Mutations in a nanobody designed against ThiS

The target is the thiamine biosynthesis protein ThiS from Bacteroidales: MQIILNGHPHNTPEDTTLLDLMTQLGHAEGHVAVAIDQTIIKRVAWPDTPLHEGNKVLIIGAVKGG

The starting nanobody, numbered sequentially along its chain, is: QVQLQESGGGLVQAGGSLRLSCTVSGRLDSDSIMGWFRQAAGKGREFVAAMRWSDGTAYHTDSVKGRFTISKDSAKNTMYLQMNSLKPEDTAVYYCAHVDSDVLITGPEFYANWGQGTQVTVSS

Computed backbone of the complex, before any changes:
């Protein structure tokens, strides 16, 4: 299936979860946020969030606070 | 549903101080991020500061770091922005905003709830 990752087409297997995608991209333990179709998906929900054809996935660098 | 109301704006001389308040109606859970943004005339909304509601962890944009401090009073369900050493370039409408997130986010497009804004004007 094809998703739109940070504005660019990205091919991924069917049944790919958001956790699978973030792991492939090296962000599984990174300090990042991710939105699907402009909705923030919390890290705890990544394993249970399937990707679908045409999803707009945006990876956002999160900031560290003090 | 979370509703936000800013207050405390006004006219102040350069070098002066002002404290903005953002009163929250509704419940903020542990995964709430509260932010301050500002919009100068003819510009887009600019990130100022954000805070995780649960523990007060905060981030300030570089141009206000050391001058502005985000804080909260959980008992009053209120967020603050203490603004010191104000400059004319700080003149803007200031907004508070909320998003349900486990990390601090600076992009205004991701915040779900917004206040109506309060004007801050810094004269020379």
């Amino acid at each position: 299936m094809q998703i739109i990752l940070n504005g660019h087409p990205h091919n991924t297997p069917e049944d790919t979860t958001l956790l699978d995608l973030m792991t492939q991209l090296g962000h599984a333990e990174g300090h990042v946020a991710v939105a699907i179709d402009q909705t923030i998906i919390k890290r705890v929900a990544w394993p249970d969030t399937p990707l679908h054809e045409g999803n707009k996935v945006l990876i956002i660098g999160a900031v560290k606070g003090g | 549903q979370v509703q936000l109301q800013e207050s405390g704006g006004g006219l102040v001389q350069a070098g002066g101080s002002l404290r903005l308040s953002c009163t929250v109606s509704g419940r903020l859970d542990s995964d709430s991020i509260m932010g301050w943004f500002r919009q100068a005339a003819g510009k887009g909304r600019e990130f100022v500061a954000a805070m995780r509601w649960s523990d007060g962890t905060a981030y300030h944009t570089d141009s206000v770091k050391g001058r502005f401090t985000i804080s909260k009073d959980s008992a009053k369900n209120t967020m603050y922005l203490q603004m010191n050493s104000l400059k004319p370039e700080d003149t803007a409408v200031y907004y508070c905003a909320h998003v349900d997130s486990d990390v601090l986010i600076t992009g205004p497009e991701f915040y779900a709830n917004w206040g109506q804004g309060t004007q801050v004007t810094v004269s020379s």

All structures and binding effects described here come from computation, not from experiment.

The first mutant is F110N. Phe110, in the nanobody's CDR3 loop, rests against Ala35, Ile40, Leu58 and Ile60 of the target. The mutant ranks worse than the starting design, which remains the reference for comparison. It cannot be placed reliably on ThiS, so its contacts are unknown, but a small polar amide is probably a poor substitute for an aromatic ring on this hydrophobic patch.

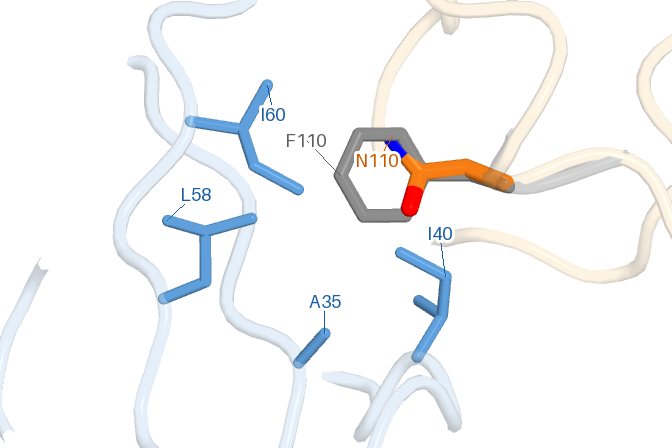
F110N is overlaid on the reference pose, with the old side chain gray, the new one orange, and target Ala35, Ile40, Leu58 and Ile60 blue. Dashes in these pictures mark polar contacts in a single prediction; the description keeps to bonds found in a majority of the models.

V99A+I105V shortens two CDR3 side chains. Val99 lies against target Ile40, while Ile105 only grazes target Ala33 and Ile40. The pair ranks worse. No dependable complex emerges; lost nonpolar surface near Ile40 is a plausible cause, though neither mutation can be singled out.

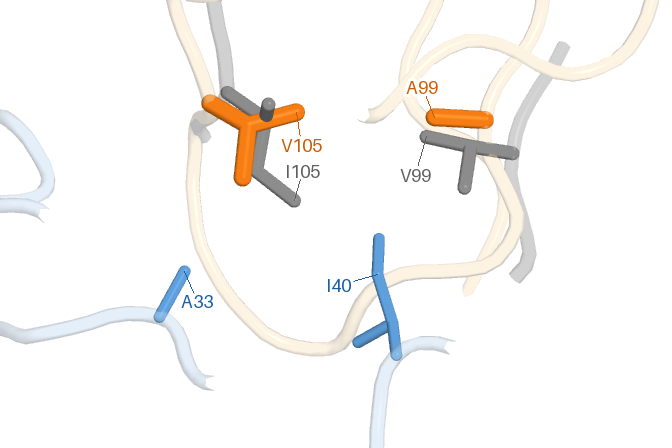
V99A+I105V is shown with target Ala33 and Ile40.

D31E+D100E lengthens Asp31 in CDR1 and Asp100 in CDR3, each of which leans on target Lys42 and forms a salt bridge with it. This mutant ranks worse, and its placement is uncertain. Both negative charges survive, which suggests that the position of the carboxylates matters as well as their charge.

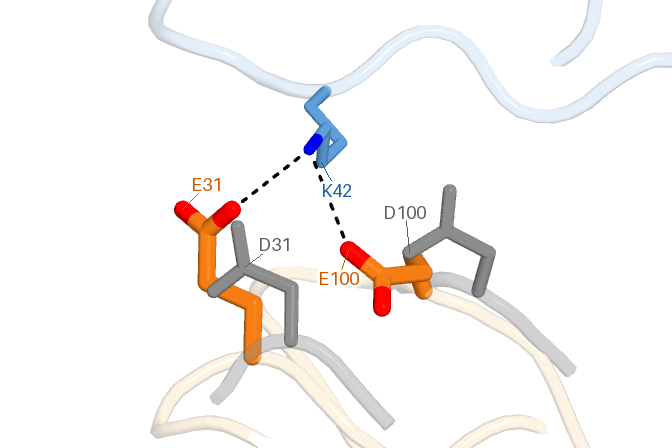
D31E+D100E is shown around target Lys42.

In D31Y+V103W, aromatic residues replace Asp31, a partner of target Lys42, and CDR3 Val103, which touches target Ala33 and Ala62. The result ranks worse. The new contacts are unresolved, but the tyrosine gives up a charge pairing, and tryptophan may be too large for the valine's site.

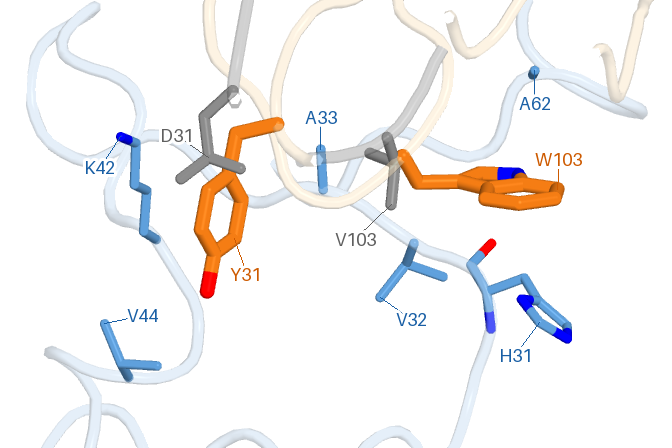
D31Y+V103W appears with target residues including Ala33, Lys42 and Ala62.

S101Q alters a CDR3 serine that lightly brushes target Ile40 and Lys42. Glutamine ranks worse and yields no trustworthy pose. A longer polar side chain may be hard to accommodate beside the target's isoleucine.

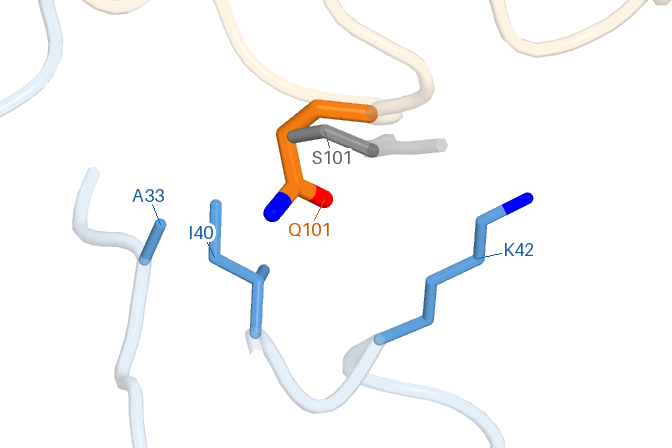
S101Q is shown with target Ala33, Ile40 and Lys42.

Y59L+D100W changes Tyr59 of CDR2, which sits against target Val63, and Asp100, which pairs with target Lys42. The combination ranks worse, with no clear binding geometry. The missing ring at position 59 could be responsible, as could the exchange of an acid for a bulky neutral group at position 100.

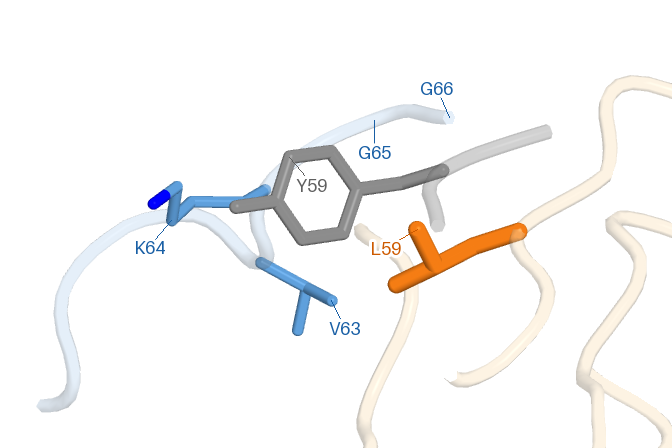
Y59L is shown beside target Val63, Lys64, Gly65 and Gly66.

D100E alone adds a methylene group to Asp100, the salt-bridge partner of target Lys42. It ranks about the same as the reference and is not carried forward. Its pose is too uncertain to show whether the bridge survives. Still, tolerance of glutamate here suggests that D31E+D100E suffers from D31E, either by itself or in combination.

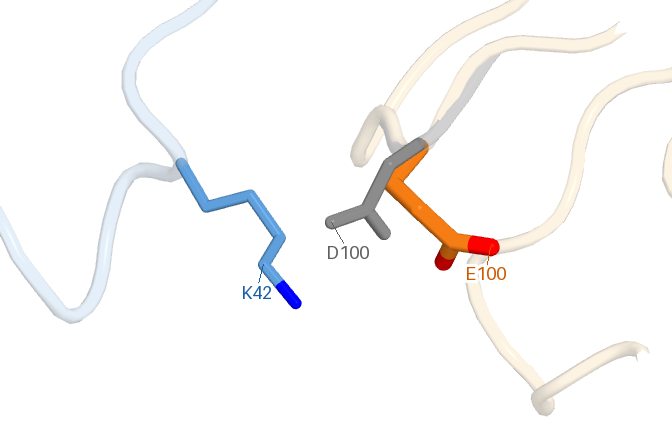
D100E is shown next to target Lys42.

D100R puts a positive charge in place of the same aspartate facing target Lys42. Arginine ranks worse. No reliable structure supports an explanation, but repulsion from the lysine would fit the contrast with glutamate.

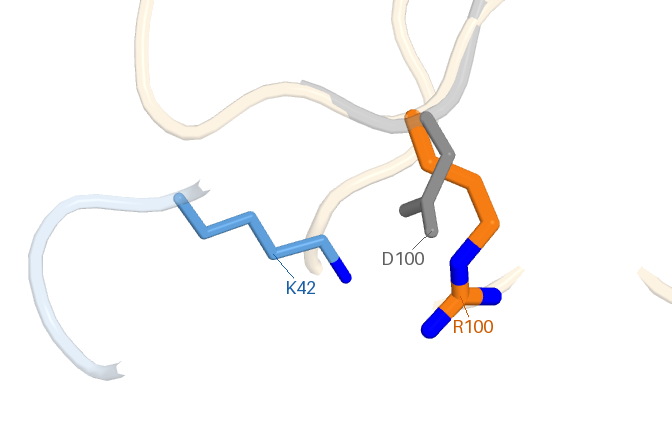
D100R is superimposed on the reference pose near target Lys42.

T57I replaces a CDR2 threonine that lies against Gly65, near the target's C terminus. The mutant ranks far better and becomes the reference. Ile57 touches the same glycine, while nanobody Phe110 loses its packing against target Ala35 and Ile40. These contacts do not explain so large a gain, although a larger nonpolar side chain may cover the glycine's exposed backbone more effectively.

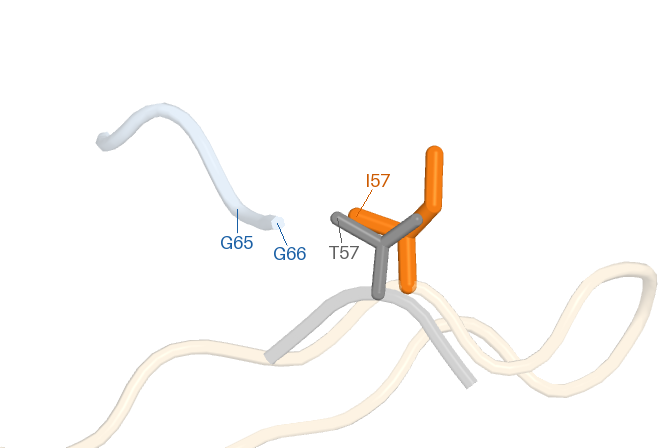
T57I is shown with target Gly65 and Gly66.

A58T, made with Ile57 in place, changes the neighboring alanine, whose backbone hydrogen-bonds to that of target Gly66. It ranks worse and is set aside. Thr58 keeps the hydrogen bond, which needs no particular side chain, and nanobody Ile105 gains contact with target Ile40. Neither observation accounts for the decline.

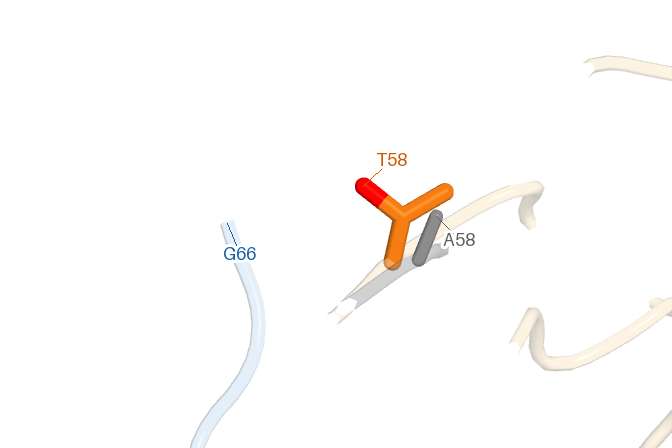
A58T is shown beside target Gly66.

D100N+D102S neutralizes two CDR3 acids. Asp100 pairs with target Lys42, while Asp102 rests against that lysine and hydrogen-bonds to the backbone of target Arg43. This mutant ranks far worse and cannot be positioned with confidence. Both replacements can form hydrogen bonds, so polarity alone seems insufficient beside these basic target residues.

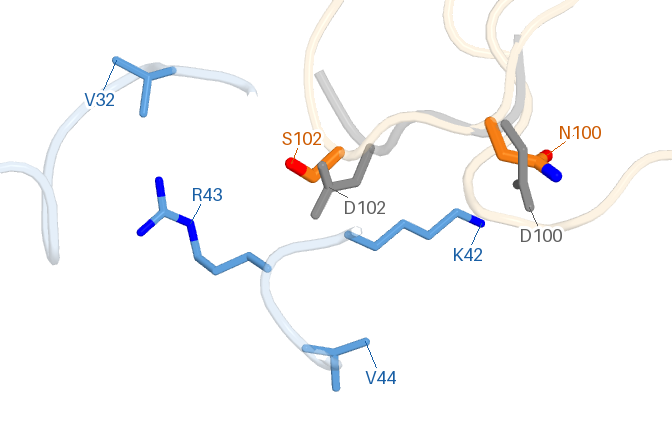
D100N+D102S is overlaid on the reference pose with target Val32, Lys42, Arg43 and Val44.

D100S+D102Y exchanges the same aspartates, at target Lys42 and Arg43, for a small alcohol and an aromatic residue. It ranks far worse. The complex is again poorly defined, and the loss of negative charge shared with the previous mutant is the simplest explanation.

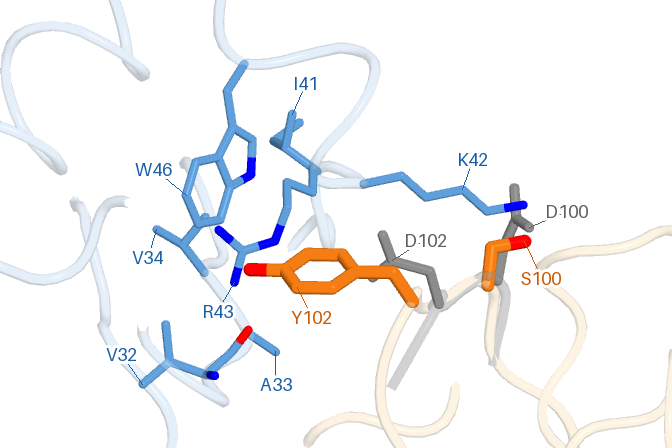
D100S+D102Y is laid over the reference pose among target residues including Lys42, Arg43 and Trp46.

A58T+S101A changes Ala58, the backbone partner of target Gly66, along with Ser101, which skims target Ile40 and Lys42. The pair ranks better, and both mutations join T57I in the reference. Thr58 retains the backbone bond, Ala101 settles against target Ile40, and nanobody Ile105 now packs against target Ala33. Because A58T alone ranks worse in the same background, the gain points to S101A, at least in the presence of Thr58. A small nonpolar side chain probably suits the target's isoleucine better than either serine or glutamine.

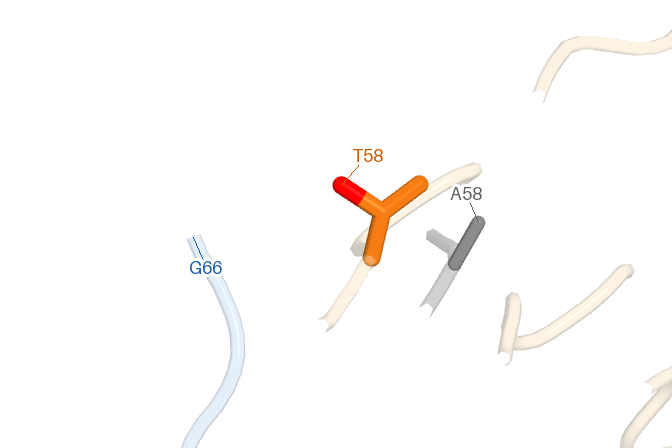
A58T, from A58T+S101A, is shown with target Gly66.

A101D+F110I alters Ala101, which contacts target Ile40, and Phe110, which now rests on target Leu58 and Ile60. The mutant ranks far worse, without a credible pose. A charge beside a hydrophobic residue and the loss of a broad ring could each contribute.

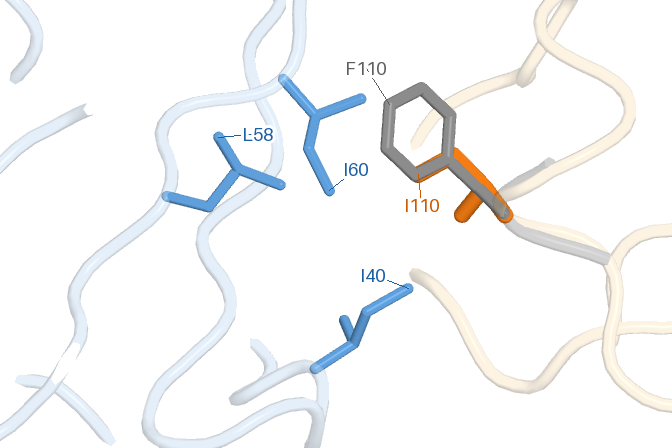
F110I, from A101D+F110I, is overlaid on the reference pose with target Ile40, Leu58 and Ile60.

In D102I+F110V, branched aliphatic residues replace Asp102, which meets target Lys42 and the Arg43 backbone, and Phe110, which covers target Leu58 and Ile60. This combination ranks far worse. Its contacts cannot be assigned, but an isoleucine side chain cannot accept the aspartate's hydrogen bond, and valine offers much less surface than phenylalanine. Either loss may matter.

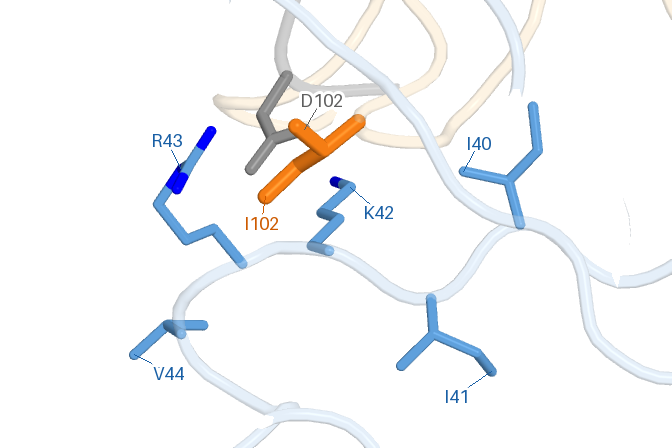
D102I is superimposed on the reference pose beside target residues Ile40 through Val44.

F110I by itself swaps the ring over target Leu58 and Ile60 for a branched hydrophobic group. It ranks far worse. Ile110 touches target Gln38, Ile40 and Ile60 but not Leu58, and nanobody Asp31 regains a salt bridge with target Lys42 that the current reference lacks. Hydrophobicity alone appears inadequate, and the ring's reach or flat shape probably matters. This mutation could also suffice to explain A101D+F110I, leaving the effect of A101D unknown.

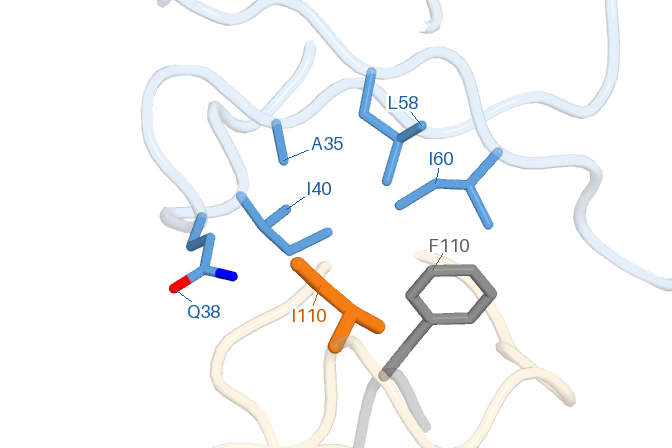
F110I is shown with target Ala35, Gln38, Ile40, Leu58 and Ile60.

G56E adds an acidic side chain to a CDR2 glycine that has no consistent contact with the target. The mutant ranks about level with the reference and is not kept. Glu56 only just reaches target Gly66, so it is probably too peripheral to have much effect.

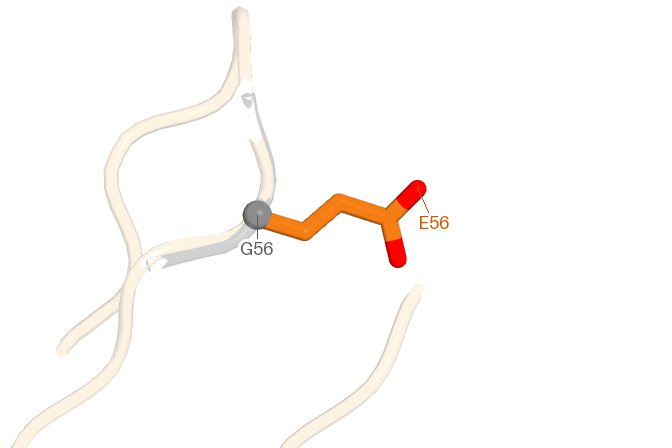
G56E is shown with no target residue near enough to be drawn.

The best design overall is T57I+A58T+S101A. It ranks far better than the starting nanobody, and its interface is predicted with moderate confidence. Its sequence is: QVQLQESGGGLVQAGGSLRLSCTVSGRLDSDSIMGWFRQAAGKGREFVAAMRWSDGITYHTDSVKGRFTISKDSAKNTMYLQMNSLKPEDTAVYYCAHVDADVLITGPEFYANWGQGTQVTVSS

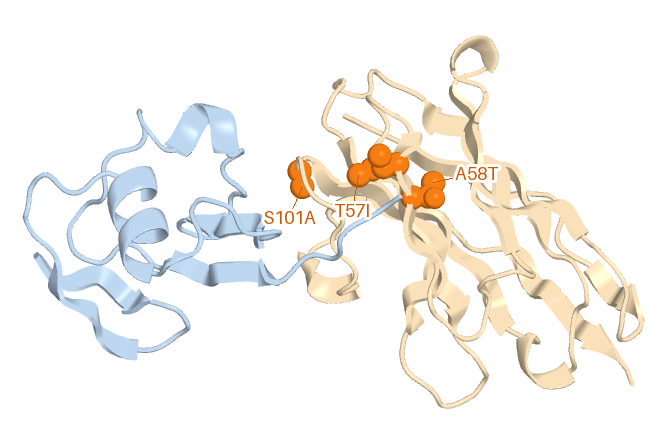
The whole final complex is shown with ThiS pale blue, the nanobody pale orange, and the side chains that differ from the start as orange spheres.

The predictions favor a binder that matches the hydrophobic surface of ThiS closely in size and shape. In CDR3, this means keeping phenylalanine at position 110, over target Leu58 and Ile60, and placing a small nonpolar alanine at 101, against target Ile40. Nanobody Val103 and Ile105 add packing around target Ala33, though neither is tested alone. Beside target Lys42 and Arg43, the predictions favor acids on the binder: aspartate or glutamate at 100 and, judging only from paired mutations, aspartate at 31 and 102.

Along the target's C-terminal tail, the clearest predicted gain comes from isoleucine at binder position 57, against target Gly65. Binder residues 58 and 104 hold the tail through backbone hydrogen bonds, with no sign that threonine at 58 helps by itself, while binder Tyr59, Leu104 and Thr106 gather around target Val63. The predictions disfavor asparagine or isoleucine in place of the ring at 110, a long polar side chain at 101, a positive charge at 100, and removal of the acids at 100 and 102 together.